# Designing a minibinder for a Bacteroidales nuclear pore complex subunit

How do you grip a surface where greasy side chains lie right beside charged ones? Covering the first can strip water from the second, and a salt bridge must repay the cost of drying both partners. This site poses that problem across the strands, loops and a helix of a Bacteroidales bacterium protein annotated as a nuclear pore complex subunit.

The target, possibly one domain of the protein: MSAMIEPLVIQATHDCPDVILNKEMNCLEISGKALPENPKEFFNPIVDWIKEYAKEPNDETIISFKMEYINSASQKKIHDIILICKEIHERNNPVYIDWYYHPDDDGMKEEGETLSDLVKIPFRFFIY

The starting 64-residue binder: QMSKREIYFDAKRELARRNPEIAERLARGYFSREVLEEYLEEVRGLSPEEAREEARSIFSRPLQ

Computed backbone of the complex, before any changes:
């Protein structure tokens, strides 16, 4: 039995999103602009956190993406995170991907729709 | 000093009167940054900047 995972909280910068990954408070949120200078260095701790969380997830998993911009390297990492969420879903554990987009940002909406079609787990779309 | 659990239940009680959608999310155990910041501003009287910093601190607390 794995121990409860410690939270991972990263403060946003100009180039990197804000990250709140807290199992105890059931808050999994990534928001802001994602164009890190070193994509692996920024995202690997997040991917590792989600992998560990997935070993013993909460009764319901909701992960929220409220992105202003996502460069191509970051899109790949976000896809990896969502694929880990798919593993949770395949074990009959409820999962929702909450995808937020600005009303005038058709590109961000389409990006969420593309991921939804590729991964085939529940997405919920919100305007903000 | 309120624990994370005490904060959760106080937010559930105090915000449920104001917004039924928030009450439903909290009843399911979901606790967004926006909900915590709203609680800190409206119930605990913090400024928006103070609420943002305190919410980050609360989410960052190590497990006991």

All structures and outcomes here are computed from models of the interface, and none is measured. Each candidate adds mutations to the best binder so far, called the reference, and is compared with it.

## 1. I22R+R33L+R56F

How does I22R+R33L+R56F stack up against the starting binder? It is predicted to be far ahead, and becomes the reference.

The binder's Arg33, in helix 3, and Arg56, in helix 4, both form salt bridges with target Asp18. Leu33 gives up its bridge and a hydrogen bond to target Ser31, but still packs against target Ile20 and bonds to Glu29 through the backbone. Phe56 keeps the target's Val9 and Gln11 and also lies against Asp18 and Ile20, while binder Arg52 takes over the salt bridge. Position 22 makes no steady contact either way. Nonpolar cover probably suits these strands, though the three mutations share the credit.

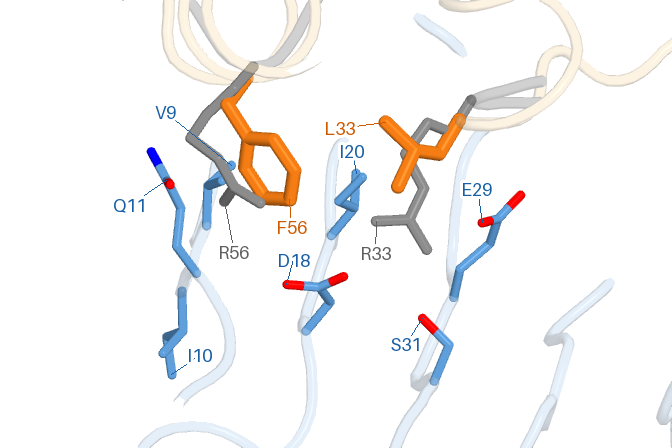
R56F and R33L near target Val9, Gln11, Asp18 and Ile20, with old side chains gray, new ones orange and target residues blue. Each close-up shows one of several predicted models, with close polar atoms joined by dashes; the description keeps to bonds found in a majority of the models.

## 2. K4I+K12R

Is K4I+K12R a help, a hindrance or neither? It is a predicted help, and both mutations are carried forward.

In the binder's helix 1, Lys4 pairs with target Glu24 and packs against target Met25, whereas Ile4 touches only Met25. Position 12 has no steady contact before or after. Binder Phe31 gains a backbone-to-backbone hydrogen bond with Met25, although binder Arg25 now sits near the like-charged target Arg124. A snugger fit around the methionine may outweigh the lost salt bridge.

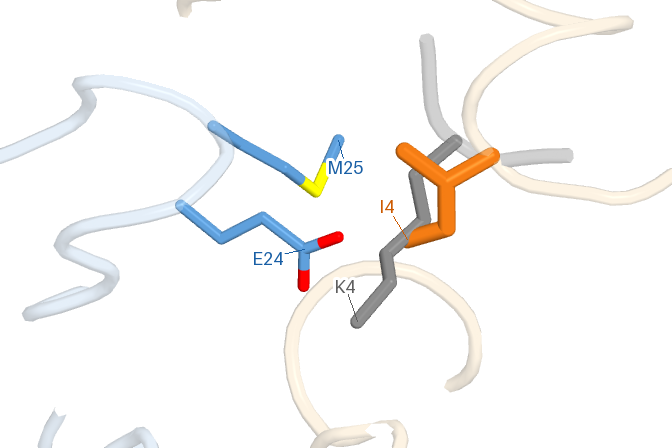
K4I beside target Glu24 and Met25.

## 3. I4R+F59L+L63P

Suppose someone claims that I4R+F59L+L63P binds about as well as the reference. Is that true? The prediction says no: it binds worse.

Arg4 restores the bridge to target Glu24, and Leu59 keeps the partners of Phe59 in helix 4. In the binder's tail, Pro63 loses the target's Ile5 and Glu24, along with the backbone hydrogen bond to Glu6. Proline has no amide hydrogen to donate, making it a plausible but unisolated culprit.

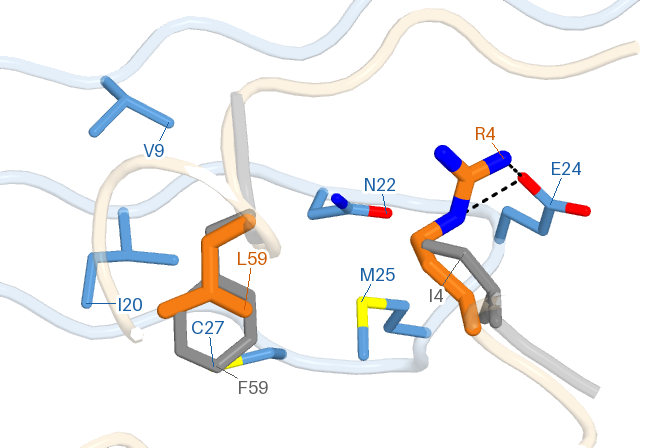
F59L and I4R with target Ile20, Asn22, Glu24, Met25 and Cys27.

## 4. F59I+S60Y

Does F59I+S60Y improve or spoil binding? In the model it spoils it badly.

Phe59 rests on the target's Ile20, Met25 and Cys27 and forms a backbone hydrogen bond with Asn22, while Ser60 only grazes target Pro7 and Val9. The candidate cannot be placed reliably, so its contacts are unknown. Branched isoleucine may fill the ring's space poorly, or tyrosine may crowd its neighbors.

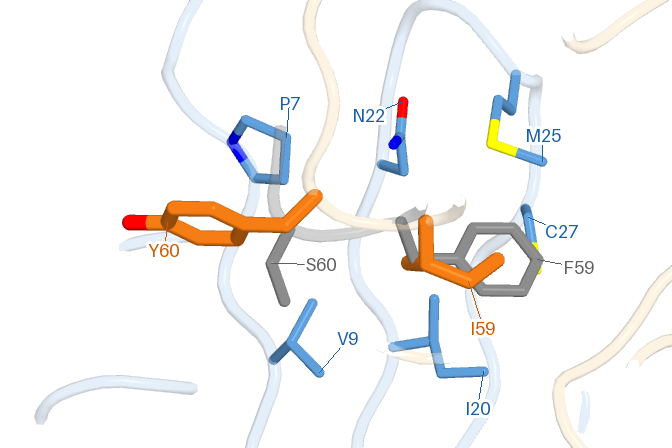
F59I and S60Y near target Pro7, Val9, Ile20, Met25 and Cys27.

## 5. F56Y

What would you expect from F56Y? Expect weaker binding, according to the model.

The added hydroxyl forms a hydrogen bond with target Asp18, but the ring loses target Val9. Even relief of the like-charge pairing between binder Arg25 and target Arg124 does not compensate. This spot seems to favor a wholly nonpolar ring over an extra polar bond.

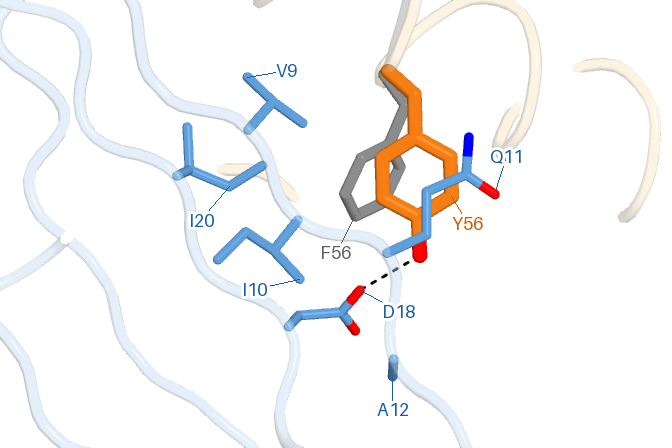
F56Y among target Val9, Gln11, Asp18 and Ile20.

## 6. F31M

How does binding shift, if at all, with F31M? Predicted binding shifts upward, and Met31 joins the reference.

Both residues at this binder loop position pack against target Met25 and share a backbone hydrogen bond with it, so the contacts do not explain the gain. A flexible methionine may simply settle in more comfortably than a rigid ring.

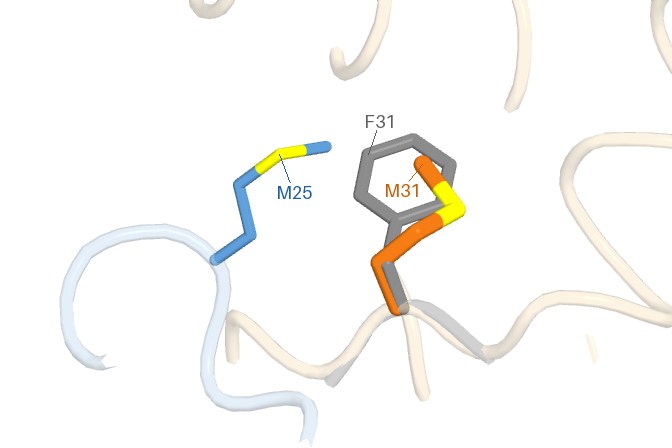
F31M next to target Met25.

## 7. M31S+S60M

Where does M31S+S60M stand against the reference? It is predicted to fall far behind.

No dependable bound arrangement emerges. Serine is probably too short to cover target Met25 as binder Met31 does, while Met60 adds bulk where serine just brushes target Val9. Either change could be responsible.

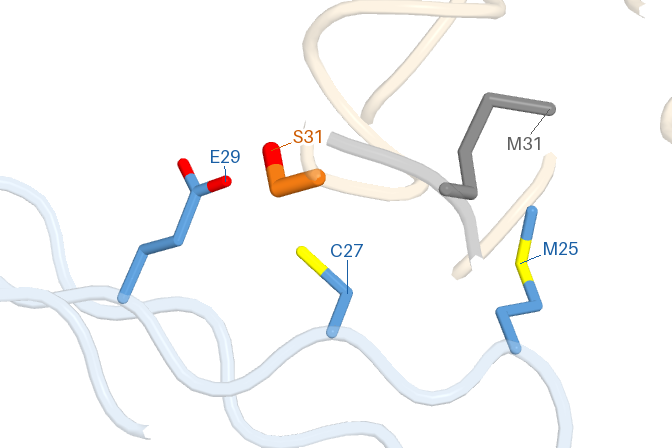
M31S, laid onto the earlier design's pose, with target Met25, Cys27 and Glu29.

## 8. F56M+F59W

What is the verdict on F56M+F59W: help, hindrance or neither? It is a large hindrance to predicted binding.

The model again finds no convincing placement. Both phenylalanines of helix 4 normally touch target Ile20, with Phe56 extending toward Val9 and Phe59 toward Met25. Losing one flat ring while enlarging the other may disrupt this continuous cover.

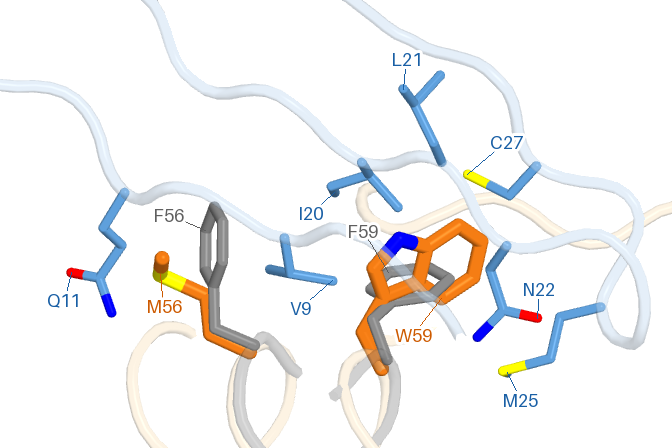
F59W and F56M, laid onto the earlier design's pose, with target Val9, Gln11, Ile20, Met25 and Cys27.

## 9. I4A+Y30M

True or false: I4A+Y30M and the reference bind about equally? False, since the candidate is predicted to bind worse.

Ala4 no longer holds target Met25. In the binder's loop, Met30 still packs against target Asn26 and Ile62 but lacks tyrosine's hydrogen bond to Glu60. Binder Tyr8 also loses its bond to the Met25 backbone, and binder Leu63 shifts from the target's Met4 and its Glu6 backbone bond toward Glu24 and Met25. The cost may be spread over several of these changes.

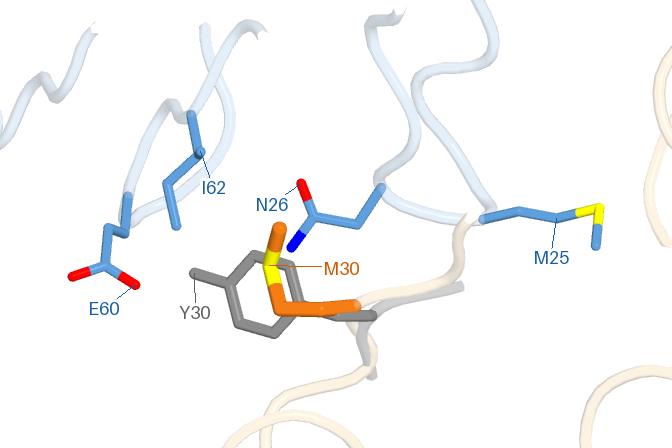
Y30M with target Met25, Asn26, Glu60 and Ile62.

## 10. S60F+R61F

Would S60F+R61F tend to improve binding or spoil it? It is predicted to spoil it severely.

Phe60 packs against target Val9, which serine hardly reaches, but Phe61 finds no steady partner where arginine skims target Pro7. Meanwhile binder Leu33 loses target Ile20, and binder Leu63 loses target Met4 and its backbone bond to Glu6. The added bulk seems to unseat established contacts.

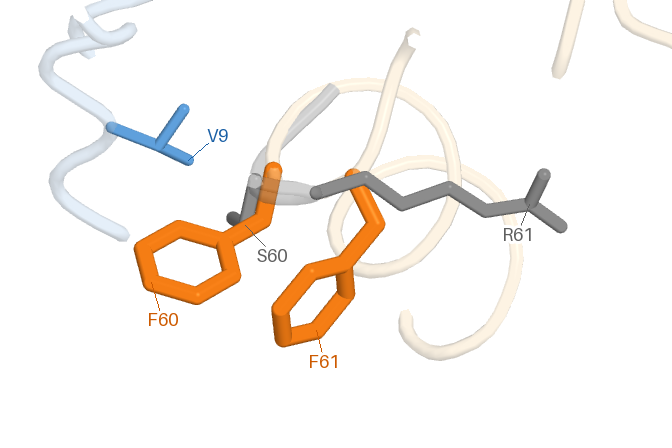
S60F and R61F near target Val9.

## 11. G29N

What should you expect if G29N is applied? The model points to weaker binding.

Glycine and asparagine alike only skirt target Met25 and Asn26. Elsewhere, however, binder Tyr8 stops packing against Met25 and binder Leu63 leaves target Glu24. Glycine may allow a loop shape that helps seat the rest of the binder.

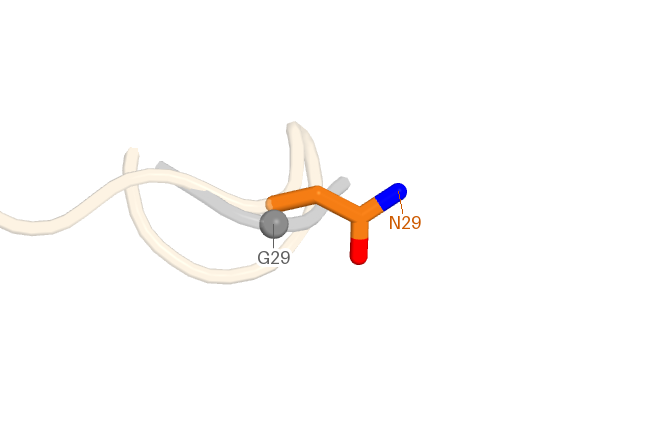
G29N, with no target residue close enough to be drawn.

## 12. I4E+R52M+L63R

Which way, if any, does I4E+R52M+L63R move binding? Predicted binding moves downward.

Glu4 keeps touching target Met25 but places a negative charge beside target Glu24. Met52 gives up the salt bridge to target Asp18 and finds no replacement. Arg63 gains a bridge to Glu24 and keeps its backbone bond to target Glu6, but loses packing with Ile5 and Glu6. One new ion pair apparently cannot offset the rest.

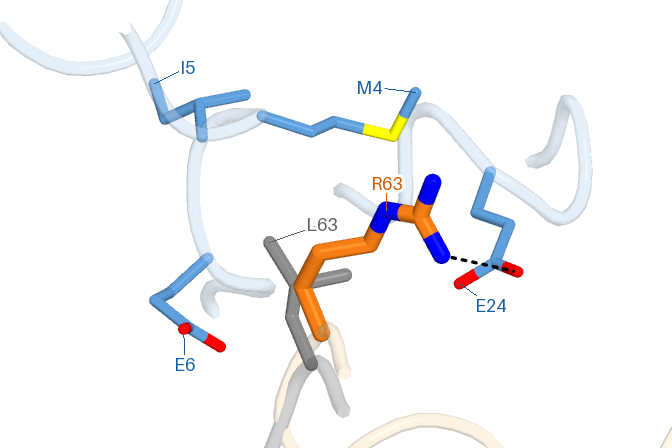
L63R with target Met4, Ile5, Glu6 and Glu24.

## 13. L63M

How does L63M compare with the reference? The two are roughly level in predicted binding, and Leu63 stays.

Met63 loses target Ile5 but keeps Met4, Glu6 and Glu24, including the backbone bond to Glu6. The Ile5 contact therefore looks dispensable.

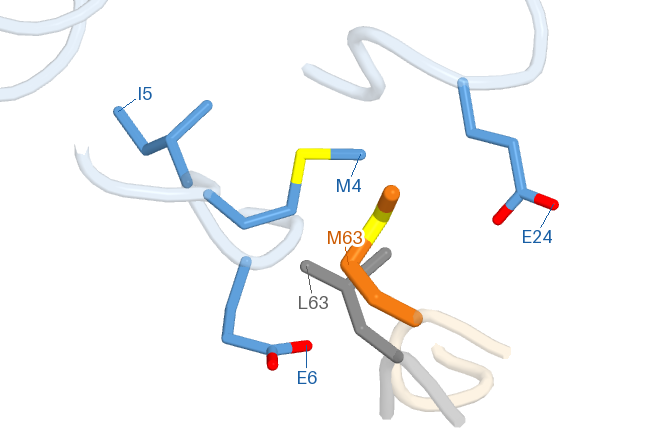
L63M beside target Met4, Ile5, Glu6 and Glu24.

## 14. L63Q

Does L63Q help, hinder or do neither? Neither, as far as the model can tell, so the reference stands.

Polar Gln63 keeps the same target partners as methionine, again without Ile5. The backbone bond to target Glu6 may matter more here than a greasy side chain.

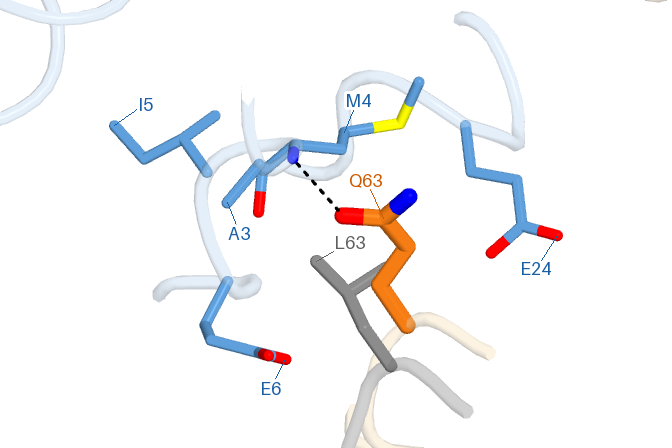
L63Q beside target Met4, Ile5, Glu6 and Glu24.

## 15. M31F+S32G+L33R

Is it true that M31F+S32G+L33R binds about as well as the reference? No, its predicted binding is far worse.

Arg33 regains its bonds to target Asp18 and Ser31, and Gly32, like serine, scarcely meets target Cys27 and Glu29. Yet Phe31 loses target Met25, binder Tyr8 loses its bond to that residue's backbone, and binder Tyr30 loses target Asn26 and Glu60. Since Phe31 holds Met25 in earlier designs, the combination probably displaces the loop.

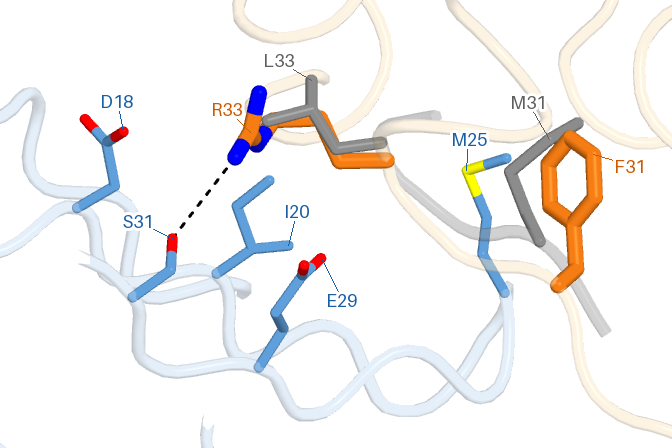
M31F and L33R with target Asp18, Ile20, Met25, Glu29 and Ser31.

## 16. F56R

Does F56R tend to strengthen or weaken the hold on the target? It is predicted to weaken it.

Arg56 forms a salt bridge with target Asp18 and still touches Gln11, but gives up Val9 and Ile20. This lone reversal suggests that the ring contributes to the first candidate's gain.

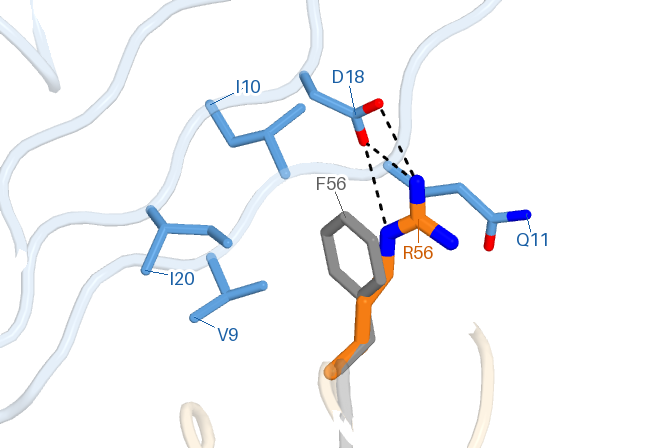
F56R among target Val9, Gln11, Asp18 and Ile20.

## What this target favors

The best design is candidate 6, which carries K4I+K12R+I22R+F31M+R33L+R56F. It has a confidently modelled interface and is predicted to bind far better than the start.

Its sequence: QMSIREIYFDARRELARRNPERAERLARGYMSLEVLEEYLEEVRGLSPEEAREEAFSIFSRPLQ

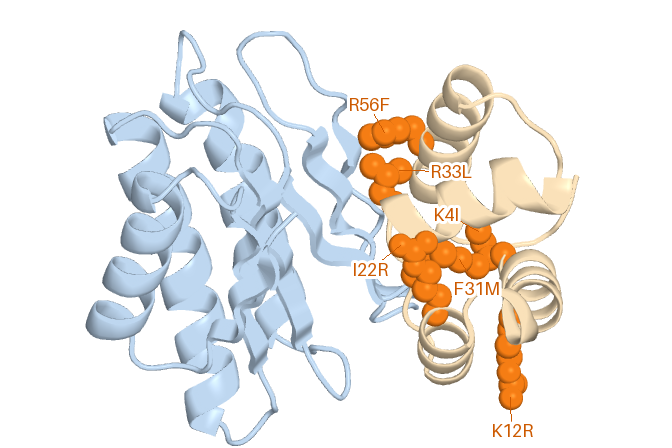
The whole final complex, with the target pale blue, the binder pale orange and side chains that differ from the start as orange spheres.

The predictions favor nonpolar cover over two neighboring areas. Target Met25 is surrounded by the binder's Ile4, Tyr8, Met31, Ile58 and Phe59, with methionine preferred to phenylalanine at 31. The strands bearing target Val9 and Ile20 are covered by binder Leu33, Phe56 and Phe59, and phenylalanine beats both tyrosine and arginine at 56.

Around these areas, the favored design pairs binder Arg52 with target Asp18, binder Glu34 with target Lys66, and binder Tyr30 with target Glu60. Binder position 63 accepts leucine, methionine or glutamine, each keeping the backbone bond to target Glu6.

The predictions argue for keeping the binder's Gly29 and against trading nonpolar packing for extra polar bonds. They also caution against replacing Phe59, enlarging Ser60, putting proline at 63 or placing an acid at 4, although those mutations appear only in combinations.